Researcher: The binder covers a helix and a neighbouring exposed strand on our target, a 4-hydroxybenzoyl-CoA thioesterase from Pseudomonadota.

Target: MNNLLITWSGPVDRAWVDYNGHLNDAYYLVIFSLSTDALMAHIGLDAAGRAATGHTMYTLEVHLNYVQEVHAGVAVEVRTQILGVDAKRVHVFNTLHRQDDGTLLATNEQMLANIDTSNAQTGPRTAAFAPKVAAVLLPLAQAHATLPRPANAGRSIALPAPKTQG

Starting binder: INLKLFLEVFKKTFPGFGAFYVAKVRDKDGIITVVIANVDTEEELEELLRERYGDDVEILEVEKS

Co-folded model of the target and the binder:
């Protein structure tokens, strides 16, 4: 695992842009939600995994920074770095890039919790990751820990927007 | 950005406990960040924002789901 995950890629959908042709601010969020779904599937919380475990993931906290506009049809990708994992939470840092030149378009830092939804009497509750999920997630986090940490990870308060890479 | 509309989109795409707050904040360097937090009260939101961005963070707008 020497590289970040690519958790979504494709062209900016024409349905996602405003009348000026720019990706709408809310649809950056939609792209990052698709990235979260792909991460869940990668660690074994796809539809079958959720049914087998009774687990899903809830979002506790999100920090969004918009860096640059992008038009419909432009090919983009989300790069996902696991910044940390404990028994029941995962700290994720996502970046959206143009595929052609790697230009940073936006960042999305998330804290996600593993949730047991199988008990109707208690309702949804945080729970430790199932063993099969942890078996994928923990090595992934260990591999990602060897990669450079994003400049504004963990706080998003003291750093300027990430520089565009040439 | 319209935070009320943004929060409506967010709730459809990201599950969470109870309510979300969305805030637009400006840090000491002038960087604008949109923050969504699954907390119970506006006081908890403000405490979280100060913890993340420092006591001098400027809270520009807040909406609750």

How do they meet?

Modeller: The binder's second strand pairs with the target's backbone from Leu60 to Asn65, its first helix lies against the target's helix, and its second helix covers the target's Glu61 and His63. Every structure and binding outcome here is computed, not measured. Substitutions are always in the binder, and each round is compared with the current lead.

Researcher: We begin with V9A, I36E and R52S. Val9 touches target Ala26, Ile36 pairs with and rests on target Val62, and Arg52 forms a salt bridge with target Glu61. Does the binder become less sticky?

Modeller: Yes, far less, by prediction. No reliable bound arrangement emerges. Lost hydrophobic contact, a charge beside Val62 and the missing salt bridge could each contribute.

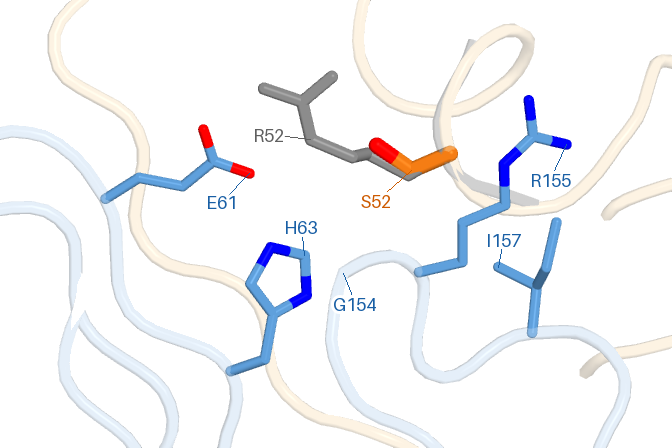
R52S overlaid on the earlier pose near target Glu61 and His63, with the old side chain gray, the new one orange and target residues blue. Throughout, dashed lines are the polar contacts of just the one model drawn; the text counts only contacts that most of the models share.

Researcher: Next come D29E, at a loop position without lasting target contact, and I36K, again opposite target Val62. Characterise the outcome.

Modeller: Predicted binding is severely impaired, again without a trustworthy pose. Both charges have now fared badly at position 36, suggesting a nonpolar environment, though neither comes alone.

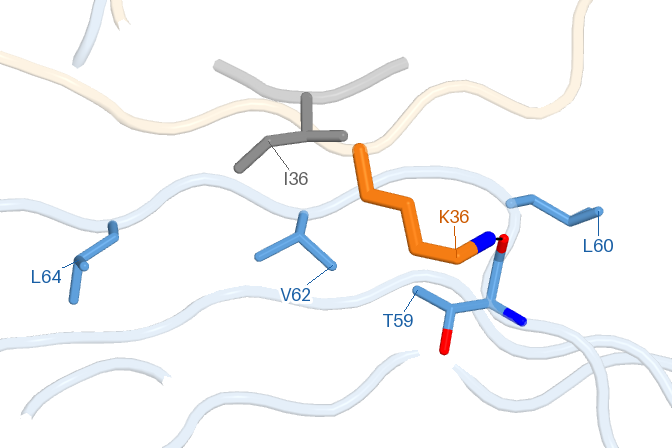
I36K beside target Leu60, Val62 and Leu64.

Researcher: Take F17P and Y53F. Phe17 lies against target Tyr58, Ile115, Pro124 and Thr126; Tyr53 touches target Arg155 and hydrogen-bonds to target His63. Do they compromise binding?

Modeller: They don't; they strengthen it in the prediction, and this becomes the current lead. Pro17 keeps only Tyr58, while Phe53 contacts both its partners without the hydrogen bond. Proline may stiffen the loop, but the contacts alone don't explain the gain.

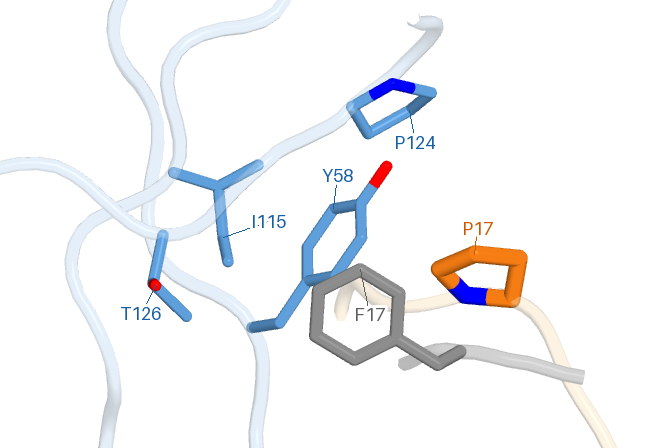
F17P with target Tyr58, Ile115, Pro124 and Thr126.

Researcher: Suppose the current lead acquires V9M and A37G. Val9 meets target Ala26, and Ala37 grazes target Leu60. Which way would binding move?

Modeller: Sharply downward, most likely. Met9 reaches target Tyr27 and Val30 as well, and Gly37 still grazes Leu60, so lost contact is no explanation. Methionine may crowd the helices, or glycine may loosen the pairing strand.

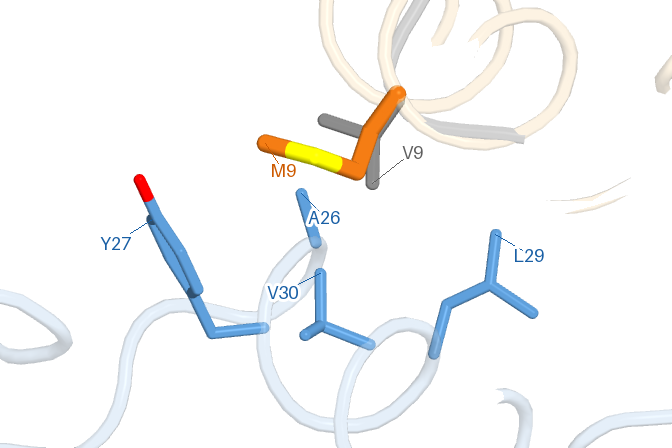
V9M among target Ala26, Tyr27, Leu29 and Val30.

Researcher: With F10L and L48F, we change Phe10, against target Leu29 and Thr59, and Leu48, against target Glu61. Is affinity gained or lost?

Modeller: Much of the predicted affinity is lost. Phe48 still meets Glu61, but Leu10 has no stable partner, and binder Val9 leaves target Ala26. Leucine may be too short to replace the ring.

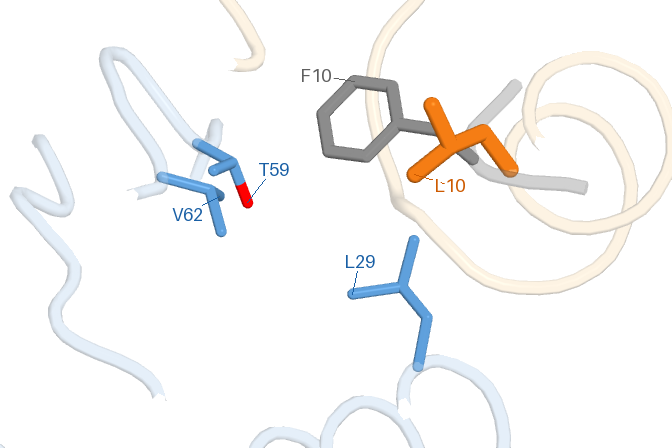
F10L near target Leu29, Thr59 and Val62.

Researcher: Now F6H and T13H. Phe6 sits against target Asp25, Ala26, Leu29 and Leu64, and Thr13 against target Ser33. Does the binder bind better?

Modeller: Yes, it is predicted to, and both are carried forward. His6 keeps Asp25 and Ala26 and hydrogen-bonds to target Tyr66, while His13 meets target Val30. Binder Leu5 and Val9 now reach target Tyr27. A ring able to hydrogen-bond plausibly suits this partly polar corner, though the credit cannot be divided.

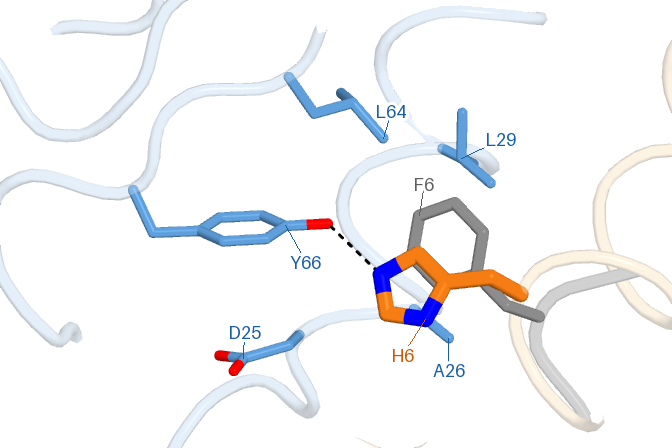
F6H with target Asp25, Ala26, Leu29, Leu64 and Tyr66.

Researcher: What about H13K and L48V, where His13 touches target Val30 and Leu48 target Glu61? Is the variant less sticky?

Modeller: Yes, less sticky in the model. Lys13 trades Val30 for target Ser33, and the shorter Val48 hardly reaches Glu61. Either loss of contact could matter.

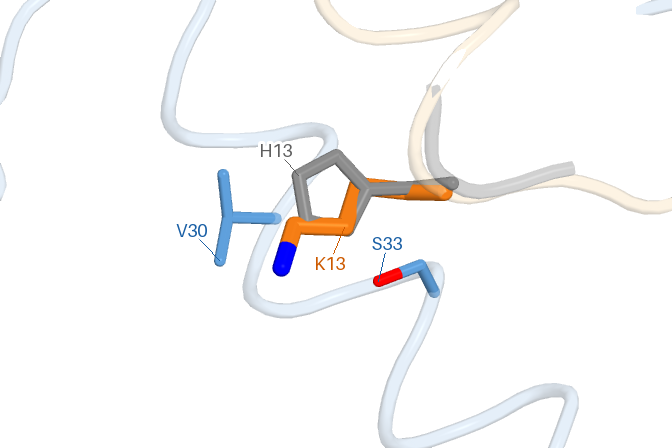
H13K near target Val30 and Ser33.

Researcher: This round combines V9Y, N38M and R52N. Val9 contacts target Tyr27 and Leu29, Asn38 pairs with target Leu60 through its backbone, and Arg52 bridges to target Glu61. How would you characterise the result?

Modeller: Greatly impaired binding is predicted, and the binder shifts position. Tyr9 hydrogen-bonds to Tyr27 but leaves Leu29, Met38 keeps the backbone bond, and Asn52 reduces the salt bridge to a hydrogen bond. Extra bulk at 9 and lost charge at 52 are both plausible causes.

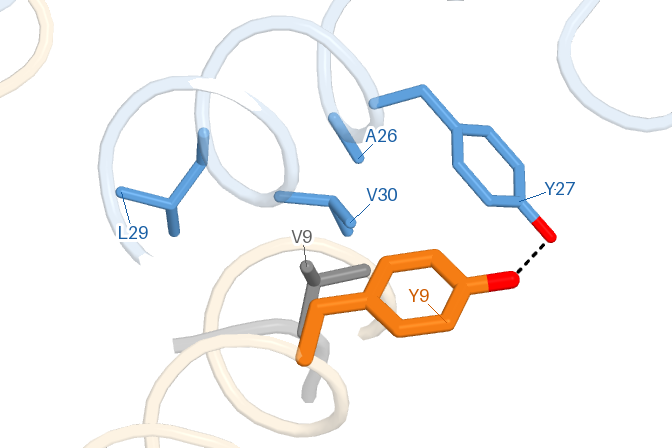
V9Y among target Ala26, Tyr27, Leu29 and Val30.

Researcher: Consider L5I and F53N. Leu5 lies on target Ala26 and Tyr27, and Phe53 on target His63. Is binding compromised?

Modeller: Yes, heavily, according to the prediction. Ile5 keeps only Ala26, and Asn53 merely brushes His63 and target Arg155. A small amide probably cannot cover histidine as an aromatic ring does, and isoleucine's early branching may also cost reach.

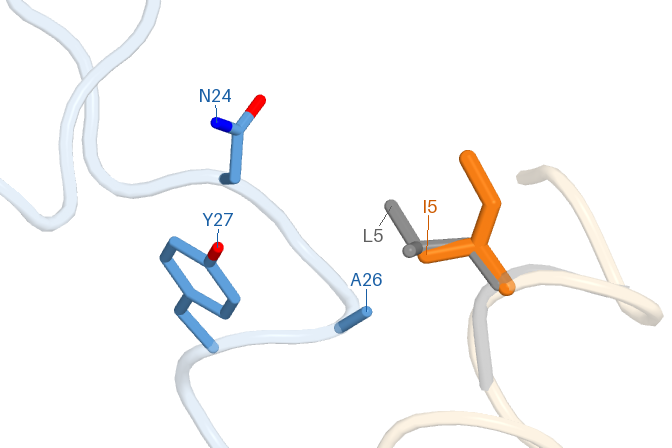
L5I beside target Asn24, Ala26 and Tyr27.

Researcher: Imagine adding H13V, F14Y and G16Q. His13 touches target Val30, Phe14 rests on target Leu29, Ser33 and Thr59, and Gly16 skims target Tyr58. Where would binding go?

Modeller: Upward, the model suggests, making this the current lead. Val13 spans Val30 and Ser33. Tyr14 hydrogen-bonds to the target's Thr36, Gln110 and Phe32 backbone. Gln16 lies along Tyr58 and Thr59, bonding to the latter's backbone. Tyrosine's hydroxyl and glutamine's amide appear to satisfy polar groups that phenylalanine and glycine side chains cannot, although all three substitutions may contribute.

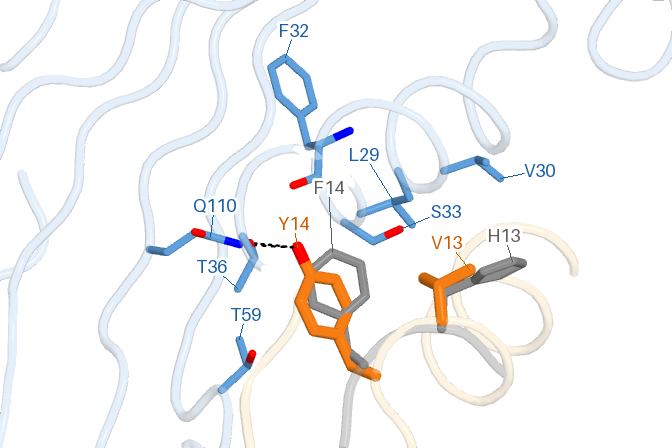
F14Y and H13V with target Val30, Phe32, Ser33, Thr36 and Gln110.

Researcher: Then L48A, R52E and F53L. Leu48 and Arg52 engage target Glu61, while Phe53 covers target His63 and Arg155. Does affinity rise or fall?

Modeller: Computed affinity falls steeply. Ala48 and Leu53 lose steady contact, and Glu52 places a negative charge beside Glu61. Repulsion probably compounds the lost packing.

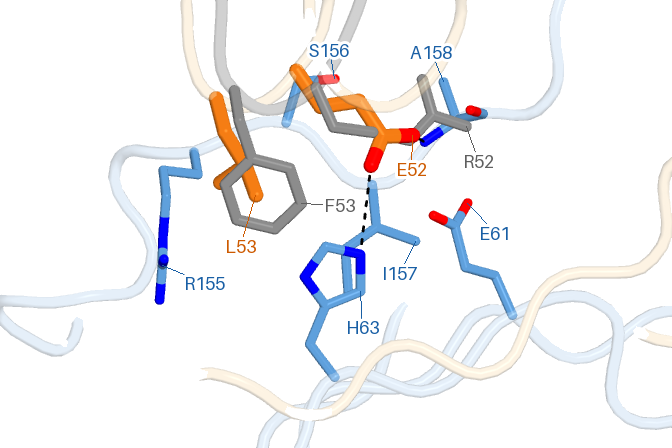
R52E and F53L facing target Glu61, His63 and Arg155.

Researcher: In V13S with F20A, Val13 spans target Val30 and Ser33, and Phe20 only grazes target Thr59. Is binding better?

Modeller: No, it is predicted to be far worse, with no dependable pose. Serine offers Val30 little nonpolar surface, and removing Phe20's ring might undermine the binder's own fold.

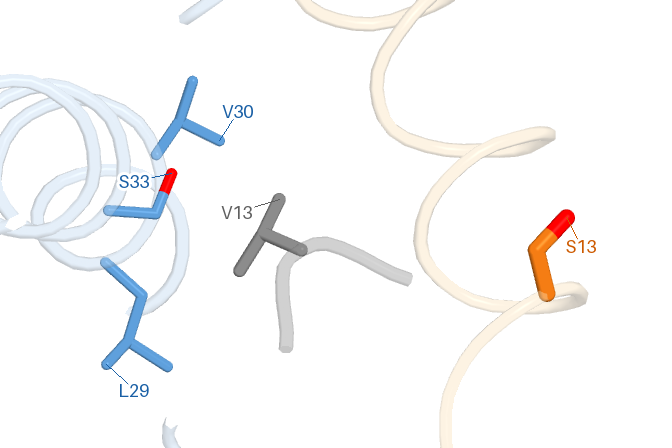
V13S overlaid on the earlier pose near target Leu29, Val30 and Ser33.

Researcher: Next are V9E and K28E. Val9 sits against target Tyr27 and Leu29, and Lys28 is just within reach of target Arg155. Does the binder lose stickiness?

Modeller: Yes, a great deal in the model. The pose moves, neither glutamate finds a lasting partner, and binder Val13 leaves target Val30. Smaller, larger and charged replacements for Val9 have all accompanied losses, hinting at a snug hydrophobic site.

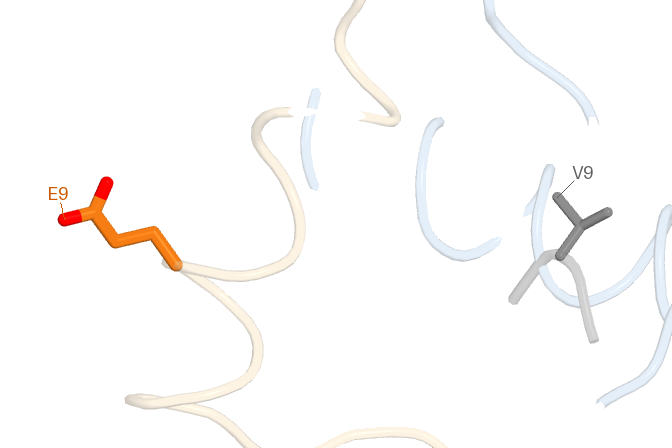
V9E with the old binder overlaid on the new pose, and no target residue near enough to draw.

Researcher: Characterise L5D, F53N and G54R. Leu5 touches target Ala26, Phe53 covers target His63 and Arg155, and Gly54 has no regular partner.

Modeller: Modelled binding is badly impaired. Asp5 scarcely meets Ala26, Asn53 only brushes target Ser156, and Arg54 adds no steady contact. Replacing hydrophobic side chains with short polar ones probably weakens both ends of the interface.

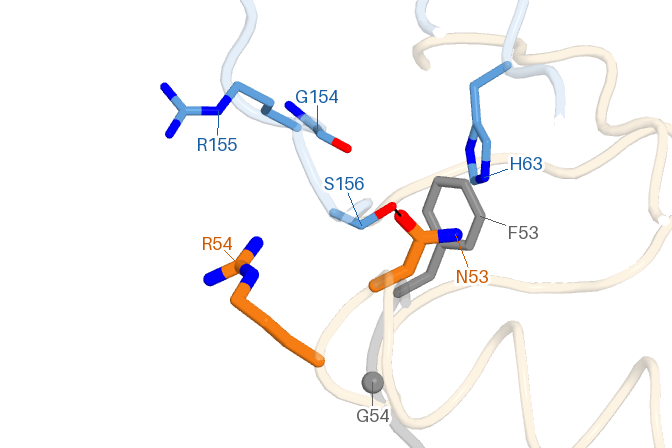
F53N and G54R near target His63, Arg155 and Ser156.

Researcher: Now Y14H, T33Q and F53G. Tyr14 bonds to target Phe32, Thr36 and Gln110, Thr33 bonds to target Asn65, and Phe53 rests on target His63 and Arg155. Do these compromise binding?

Modeller: Yes, predicted binding is weaker. His14 bonds to target Thr59 instead, Gln33 loses Asn65, and Gly53 makes no stable contact. Histidine probably lacks tyrosine's reach, but any of these losses could be responsible.

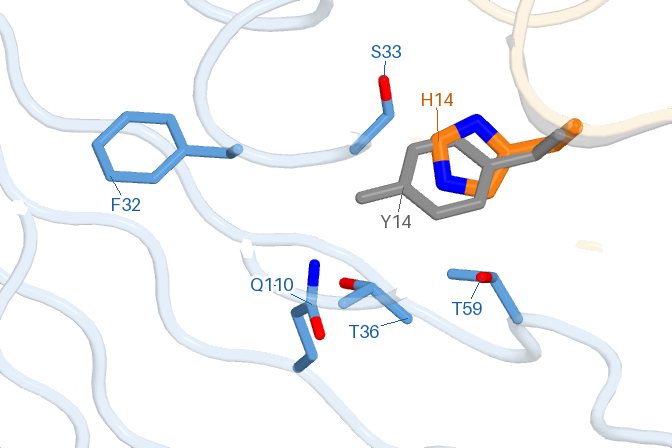
Y14H with target Phe32, Ser33, Thr36, Thr59 and Gln110.

Researcher: Suppose we add F20L and I36A. Phe20 skims target Thr59, while Ile36 touches target Leu29 and pairs with target Val62. Which direction does binding take?

Modeller: Steeply downward, by prediction. Leu20 loses its slight contact, and Ala36 keeps the backbone bond but leaves Leu29. Strand pairing alone seems insufficient without hydrophobic bulk, though the smaller residue at 20 may share the blame.

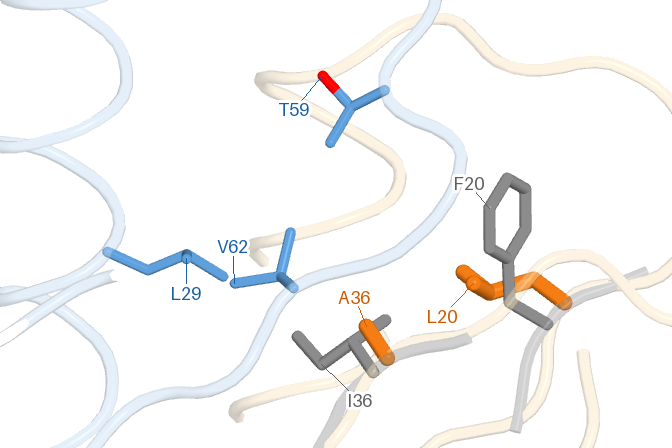
I36A and F20L near target Leu29, Thr59 and Val62.

Researcher: Which design is best overall?

Modeller: The current lead, carrying F6H, T13V, F14Y, G16Q, F17P and Y53F. Its interface is confidently modelled, and it is predicted to bind far better than the starting design.

Final binder: INLKLHLEVFKKVYPQPGAFYVAKVRDKDGIITVVIANVDTEEELEELLRERFGDDVEILEVEKS

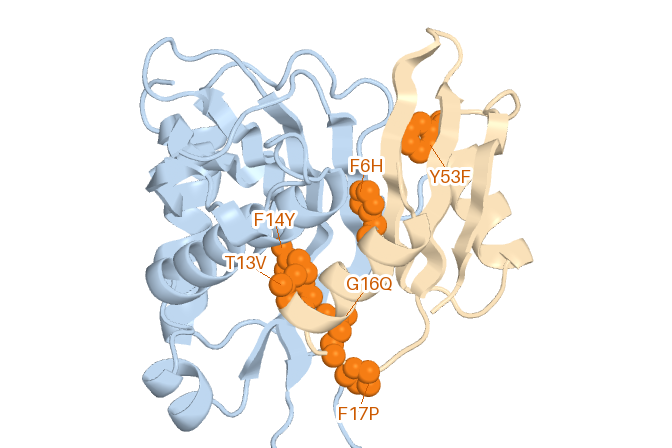
The final complex, with the target pale blue, the binder pale orange and side chains differing from the start as orange spheres.

Researcher: What does this target want from a binder?

Modeller: The predictions favor a strand paired with target Leu60 to Asn65, with hydrophobic bulk at binder Ile36. Along the target's helix and nearby, they favor binder Leu5, compact Val9 and Val13, and aromatic Phe10. Polar groups suit places with partners: binder His6 by target Tyr66, Tyr14 by target Thr36 and Gln110, and Gln16, next to Pro17, by target Thr59. Target Glu61 and His63 are best served by binder Leu48, positive Arg52 and aromatic Phe53.

Because substitutions come in groups, each preference is an inference. Still, the predictions argue against charges at binder positions 9 and 36, resizing Val9, shrinking the side chains at 10, 20, 36 or 53, and placing an acid opposite target Glu61.